Researcher: A histidine, set on a helix among methionines and glutamates, marks this site on the dTTP/UTP pyrophosphatase of Anaerobiospirillum. The binder is a nanobody, numbered sequentially rather than by an antibody scheme.

Target: MTASELILASSSPRRRDFLNKMGVSFTIMKPDTDETVLVGEEPYEYVMRMAHEKAMAIAEFHPDDVVLAADTVVVIGDVILGKPTDREDAKRILRLLSGRTHEVLTAVSVVCEREQKVRELMVNTRVTFAPLSEELIDTYVASGECDDKSGAYAVQGVGSMFIEKVEGSVSSVVGLPICQVRQILAEFGIQPHPVDASQWA

Starting nanobody: DVQLVESGGGLVQAGGSLRLSCAASGFHFSLYIMYWGRQAPGKGREWVSGIFPDGGLNAYASSVKGRFTISRDNAKNTLYLQMNNLKPEDTALYYCAKDDHNSGGAVYWGQGTQVTVSS

Backbone model:
Amino acid sequence: MTASELILASSSPRRRDFLNKMGVSFTIMKPDTDETVLVGEEPYEYVMRMAHEKAMAIAEFHPDDVVLAADTVVVIGDVILGKPTDREDAKRILRLLSGRTHEVLTAVSVVCEREQKVRELMVNTRVTFAPLSEELIDTYVASGECDDKSGAYAVQGVGSMFIEKVEGSVSSVVGLPICQVRQILAEFGIQPHPVDASQWA
Amino acid sequence: DVQLVESGGGLVQAGGSLRLSCAASGFHFSLYIMYWGRQAPGKGREWVSGIFPDGGLNAYASSVKGRFTISRDNAKNTLYLQMNNLKPEDTALYYCAKDDHNSGGAVYWGQGTQVTVSS
Repeated sequence: MTASELILASSSPRRRDFLNKMGVSFTIMKPDTDETVLVGEEPYEYVMRMAHEKAMAIAEFHPDDVVLAADTVVVIGDVILGKPTDREDAKRILRLLSGRTHEVLTAVSVVCEREQKVRELMVNTRVTFAPLSEELIDTYVASGECDDKSGAYAVQGVGSMFIEKVEGSVSSVVGLPICQVRQILAEFGIQPHPVDASQWA
Repeated sequence: DVQLVESGGGLVQAGGSLRLSCAASGFHFSLYIMYWGRQAPGKGREWVSGIFPDGGLNAYASSVKGRFTISRDNAKNTLYLQMNNLKPEDTALYYCAKDDHNSGGAVYWGQGTQVTVSS
């Protein structure tokens, strides 16, 4: 087996952390893509297209490497909720999610141009929030945890206290559906290595 | 060089059908999302439809959903658009495009094929 290099086409620290925990070797390259939603595009179509375009943005210039990209959107009532533009917008988003079930869609695209091989999928996870008081929202937004997060919350941080139920993939909500990604990477000849538990302290 | 050559346009009565083809070369067609767009007289470019590399996900603009069907044949490097129940407002220059919109490469689209729907 000739070792292909893995490129993570994402600047997300969460996706980097996931791949590190899988024990795979990789480098990071930030894709430059147009994230505009097309007229009439459904959220699942958009997130799949974003993952694909981010992967191809790198793969065209690294044809011998395996490129992994992902994109994550938070959706409620067919509306895509992006990253908050400021903290008042973050409060608006949290009020919208309060006491309701929303969807987190994470799409993955893995491509190797030399092999002419591409694998793409999307994982839909439903997340239910408890009703949130204005005081709780204000306190959470003031912490700054939400500033760079789609949907204005982090499932792996303090924002977890809002979540009553997750139906689907927790890693997908964080940013990368690791179960599916492991299987796809194996198809490209990239195997995880056992992570030494003593390294977790 | 990337080349996209559209064909299959023409004059058709309202309610009629046409099938457009796009022959692609100069790139690994099977790796890319491919699109159809159109430009009506005096209007800007409008996205019509897109299709993922394996053909498993097809997307449509609201104005054509249910009437148009996009497909691809990766063995022949060819993209198709089946247009049914055509309306006068579908009159436009139709062109196919590669998905490489903003990744440091140029957006490539063909010269187009004219579709004219008479009432």

Modeller: Every structure and binding effect here is computed rather than measured. Each mutant is made from, and compared with, the template, meaning the best design so far.

Researcher: Is I33H with F52W a stronger binder, a weaker one, or unchanged?

Modeller: Far weaker, by prediction. The binder's Ile33 in CDR1 and Phe52 in CDR2 cover target Met48, Arg49, His52 and Glu120 between them. A polar ring and a larger one may fit poorly there, but the mutant has no reliable placement to check.

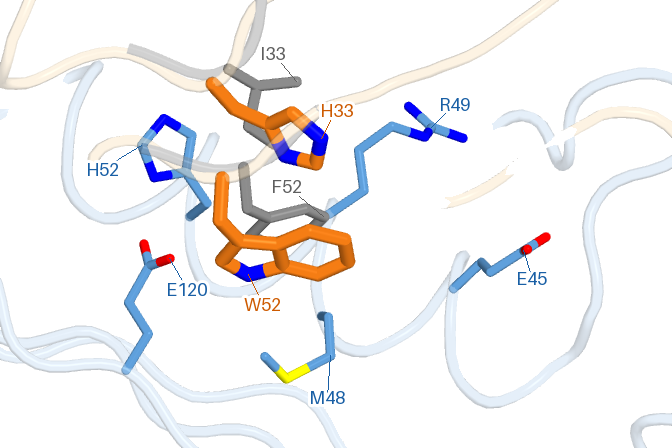
F52W and I33H near target Met48, Arg49 and His52, with old side chains gray, new ones orange and target residues blue. Each close-up shows one of several predicted models, with close polar atoms joined by dashes; the discussion ignores those that don't recur across predictions.

Researcher: Is Y32T with N102H bad news for binding?

Modeller: Yes, the prediction is much worse. The binder's Tyr32 lies against target Met56 and hydrogen-bonds to Glu60, which threonine is probably too short to do. Asn102 in CDR3 only grazes target Asp34. The new contacts are uncertain.

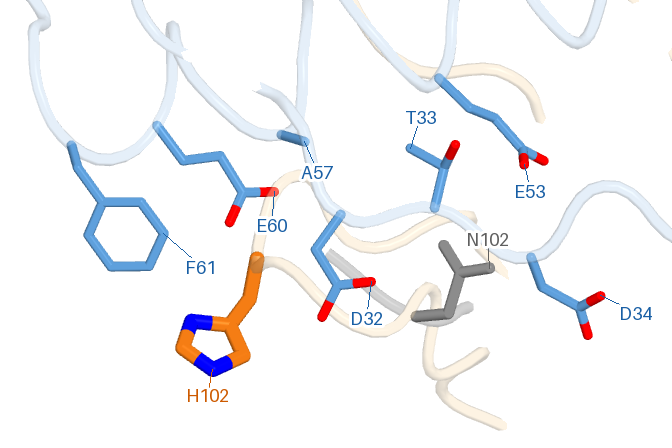
N102H, overlaid on the template's pose, near target Asp34, Glu60 and Phe61.

Researcher: Would L31V with N102S make the binder better?

Modeller: Probably, yes, and this becomes the template. In CDR1, Val31 keeps only target Gln116 from leucine's wider patch, but Ser102 now meets target Phe61, and binder His28 gains a hydrogen bond to the target's Glu113 backbone. Those gains may outweigh the lost packing.

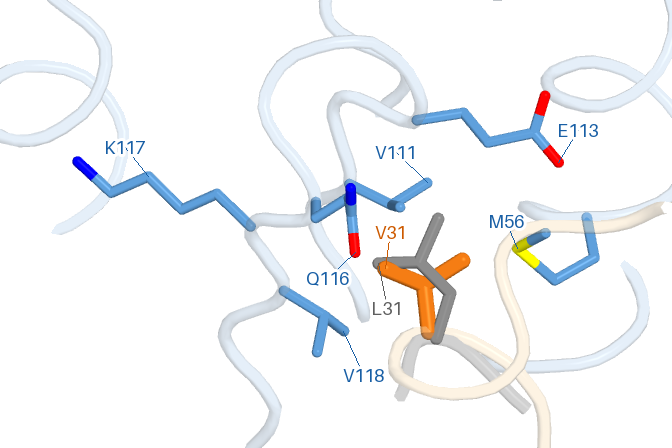
L31V beside target Glu113, Gln116, Lys117 and Val118.

Researcher: Tell me whether H28Y with D99R binds better or worse than the template.

Modeller: Far better, as modelled, and both carry forward. Tyr28 rests on target Glu113 and Gln116, without histidine's hydrogen bond. In CDR3, Arg99 replaces an acid lying against target Glu53 and forms a salt bridge to Asp34. Relieving that repulsion plausibly helps, despite target Arg49 nearby, though neither replacement is tested alone.

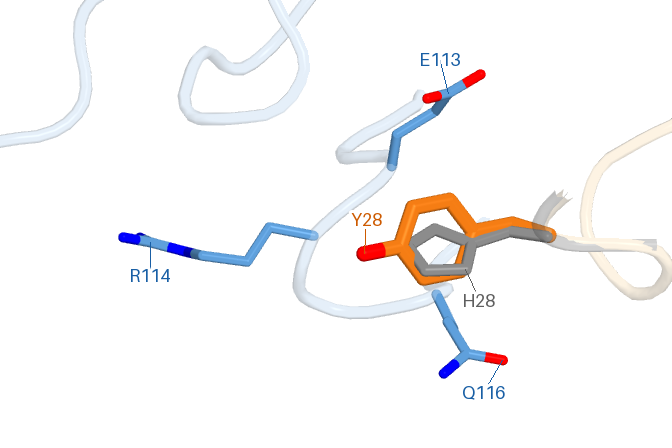
H28Y beside target Glu113, Arg114 and Gln116.

Researcher: Do S30Y, Y35L, A59M and D100P bring stronger binding?

Modeller: No, predicted binding weakens. Leu35 loses tyrosine's contact with target Arg49 and its hydrogen bond to Glu53, while Tyr30 trades a hydrogen bond to target Gln116 for packing. Met59 stays on target Glu45, and Pro100 meets target Glu53 and Met56. Binder Tyr32 also loses its bond to target Glu60, so missing polar contacts may be the cost.

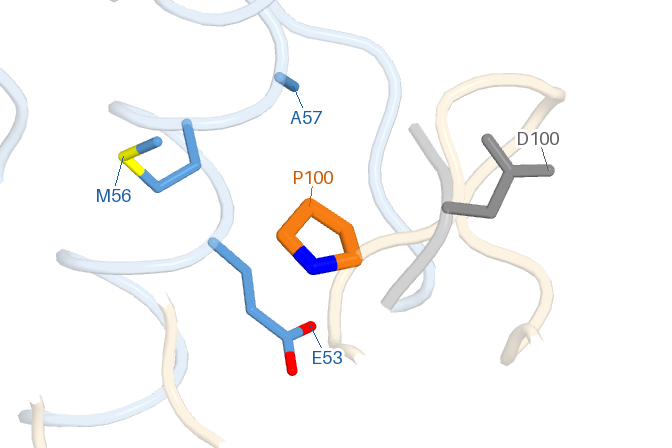
D100P near target Glu53, Met56 and Ala57, with the template overlaid on the mutant's pose.

Researcher: Sort P53G, A59D, R99K and S102K together: stronger, weaker or no change.

Modeller: Weaker, by prediction. In CDR2, Gly53 gives up proline's contact with target His52, and Asp59 puts an acid beside target Glu45. Lys99 pairs with target Glu53 instead of Asp34, and Lys102 adds packing against target Glu60. Binder Ile33 and Tyr35 both leave target Arg49, suggesting a looser hold on the helix.

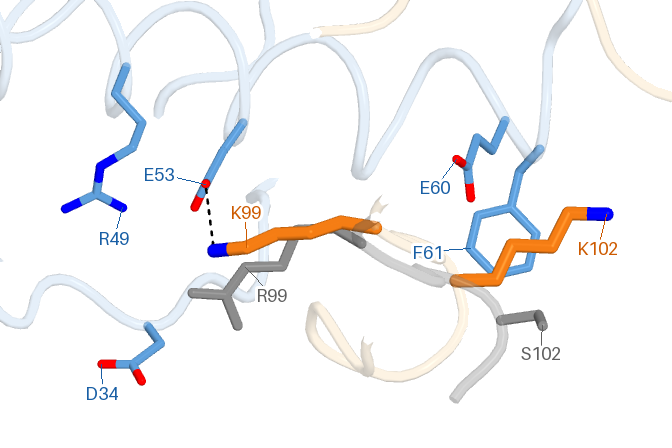
R99K and S102K near target Asp34, Glu53, Glu60 and Phe61.

Researcher: Are V31L, F52Y, H101F and S102A bad news?

Modeller: Yes, computed binding is far worse. Leu31 broadens its packing, Tyr52 hydrogen-bonds to the target's helix backbone but leaves Glu120, and Phe101 adds target Glu53. Ala102 leaves target Phe61, and binder Arg99 loses its salt bridge. Such mixed changes don't explain so large a drop.

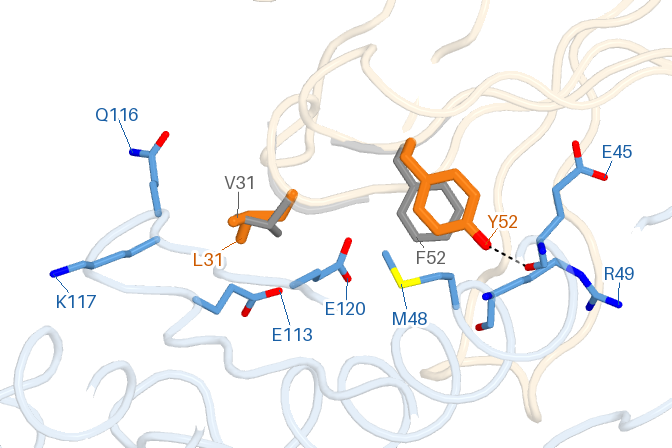
V31L and F52Y near target Met48, Arg49, Gln116 and Glu120.

Researcher: Would V31L with D54V improve the binder?

Modeller: Probably not; it looks worse. Leu31 reaches further, to target Glu113 and Lys117, while Val54 in CDR2 merely brushes target Val118. Binder Ser30 and Tyr32 lose hydrogen bonds to target Gln116 and Glu113, and binder Phe52 leaves target Glu120. Which replacement is responsible is unclear.

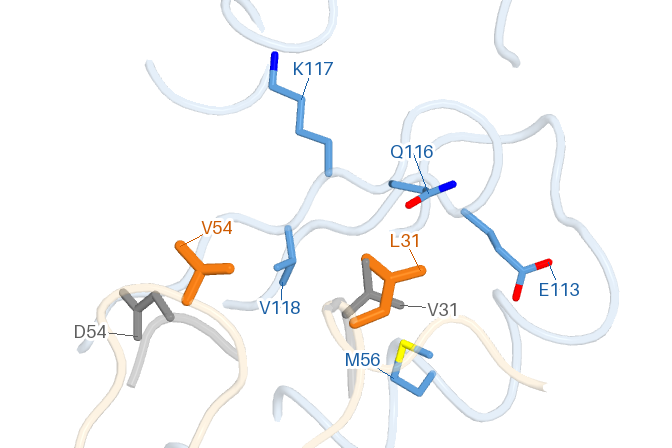
V31L and D54V near target Met56, Glu113, Lys117 and Val118.

Researcher: Do Y28F, L57P, N58E and R99W leave binding better or worse?

Modeller: Neither; predicted binding is about equal, so the template stays. Phe28 keeps tyrosine's contacts. In CDR2, Pro57 holds target Tyr44 and Met48 but drops Glu45, which binder position 58 still only skims. Trp99 lies against target Asp34 and Glu53, suggesting that packing can stand in for the salt bridge.

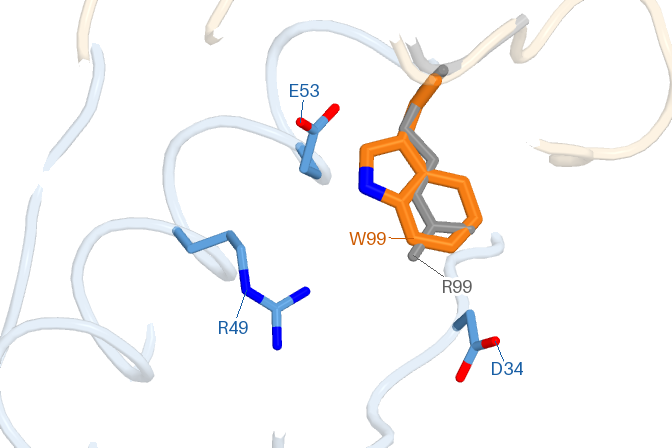
R99W beside target Asp34, Arg49 and Glu53.

Researcher: Does F52Y with H101F strengthen binding?

Modeller: No, it is expected to weaken greatly, and no trustworthy pose emerges. The template's His101 in CDR3 sits against target Met56, Ala57 and Glu60. Phenylalanine removes its polarity, while Tyr52 adds a hydroxyl near target Met48. Either could be at fault.

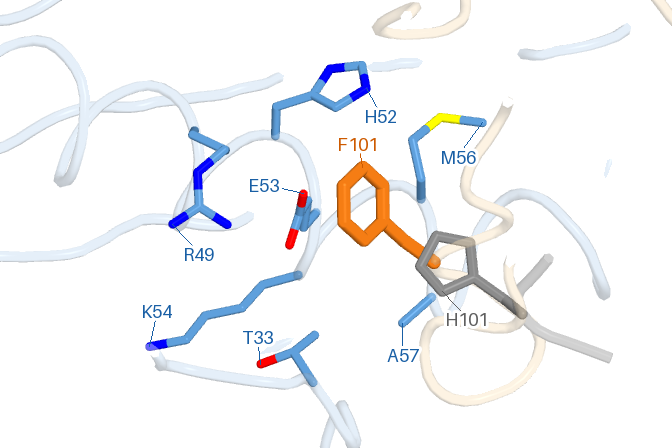
H101F, overlaid on the template's pose, near target Glu53, Met56 and Ala57.

Researcher: Which bin takes P53R with H101M: stronger, weaker or unchanged?

Modeller: Much weaker, as computed. A long, charged arginine replaces the compact proline against target His52, and flexible methionine replaces the ring against target Met56. Both could spoil the fit, but the mutant's position is too uncertain to tell.

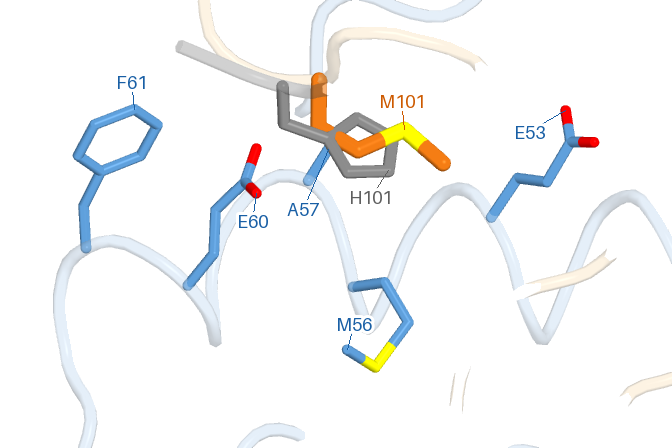
H101M near target Met56, Ala57 and Glu60.

Researcher: Are V31L, N58A, S102I and V107Y bad news for binding?

Modeller: No, the prediction is good news, and this is the new template. Leu31 spreads across target Val111, Glu113 and Gln116 to Val118, while Ile102 lies against target Glu60 as well as Phe61. Ala58 hardly meets the target, and Tyr107 makes no lasting contact. The added packing may offset lost polar contacts, including binder Lys98's salt bridge to target Glu60. Leu31 also appears in poorer mutants, so it cannot simply take the credit.

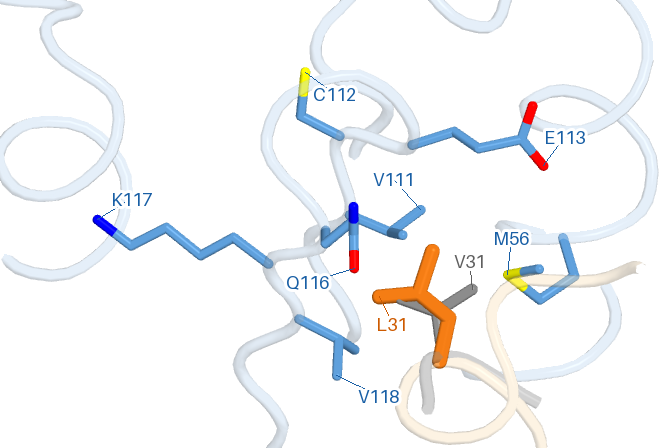
V31L beside target Val111, Glu113, Gln116 and Val118.

Researcher: Would Y28T with H101F make a better binder?

Modeller: Probably not; it looks far worse. Thr28 loses target Glu113 and Gln116, and the nanobody shifts, taking Phe101 off the helix to target Phe26. The original rings may help fix its orientation.

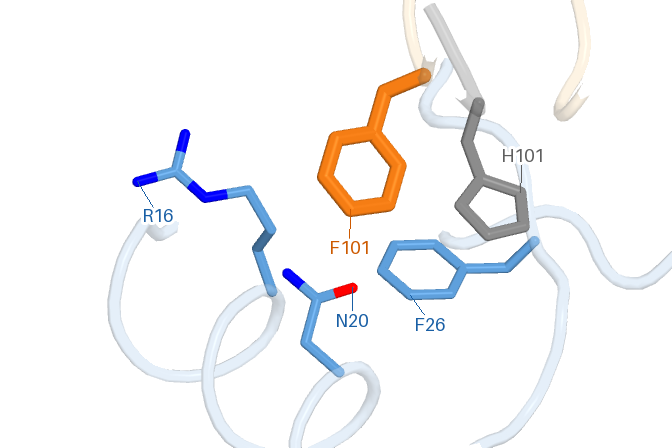
H101F near target Arg16, Asn20 and Phe26, with the template overlaid on the mutant's pose.

Researcher: Tell me whether Y32F with Y35G binds better or worse.

Modeller: Far worse, by prediction. Phe32 still covers target Met56 and Glu60 but lacks the hydroxyl that bonds to the glutamate. Gly35 abandons target Arg49 and Glu53. Both replacements remove a hydrogen bond to an acid, which probably contributes.

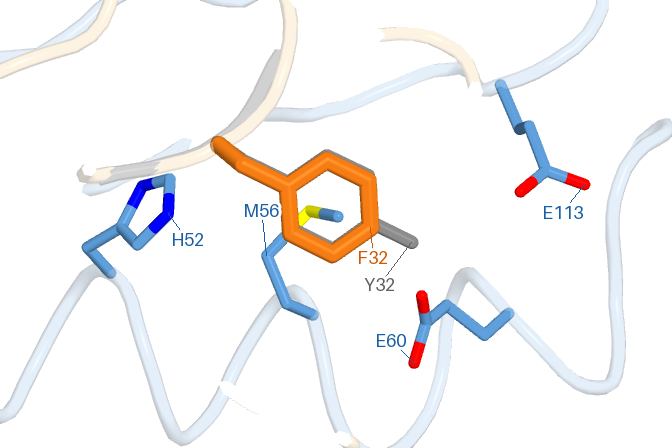
Y32F near target His52, Met56, Glu60 and Glu113.

Researcher: Do Y28T, A58R, H101F and I102S give stronger binding?

Modeller: No, modelled binding falls sharply. The nanobody moves, and none of the new residues holds steady contact. Binder Tyr32 and Ile33 also lose their hydrogen bonds to target Glu60 and His52. The shift echoes the earlier mutant with Y28T and H101F, pointing to that pair.

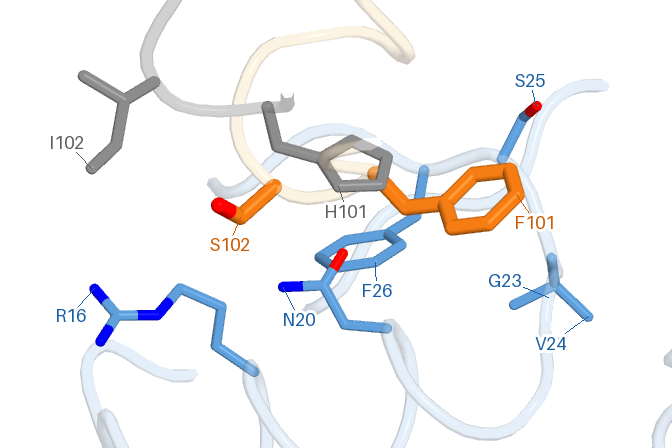
H101F and I102S near target Arg16, Asn20 and Phe26, with the template overlaid on the mutant's pose.

Researcher: Which design ranks highest overall?

Modeller: The one carrying H28Y, N58A, D99R, N102I and V107Y, with leucine back at 31. It is predicted to bind far better than the start, with a confidently modelled interface.

Final nanobody: DVQLVESGGGLVQAGGSLRLSCAASGFYFSLYIMYWGRQAPGKGREWVSGIFPDGGLAAYASSVKGRFTISRDNAKNTLYLQMNNLKPEDTALYYCAKRDHISGGAYYWGQGTQVTVSS

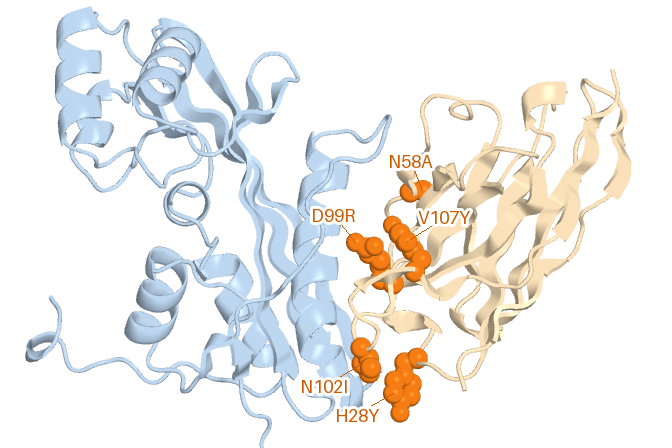
The final complex, with the target pale blue, the binder pale orange and side chains that differ from the start as orange spheres.

Researcher: What does this target want from a binder?

Modeller: The predictions favor packing combined with hydrogen bonds along its acidic helix: binder Tyr32 and Tyr35 for target Glu60 and Glu53, and binder His101 and Ile102 around target Met56 to Phe61. Nonpolar Ile33, Phe52, Pro53 and Leu57 on the binder cover target Tyr44 to His52. An aromatic ring at binder 28 and leucine or valine at 31 suit the patch around target Gln116. At binder 99, arginine or perhaps tryptophan appears preferable to an acid.

They argue against shrinking the binder's tyrosines at 28, 32 and 35, replacing its Phe52, Pro53 or His101, or placing an acid at 59 beside target Glu45. Every mutant combines replacements, so each of these preferences is an inference.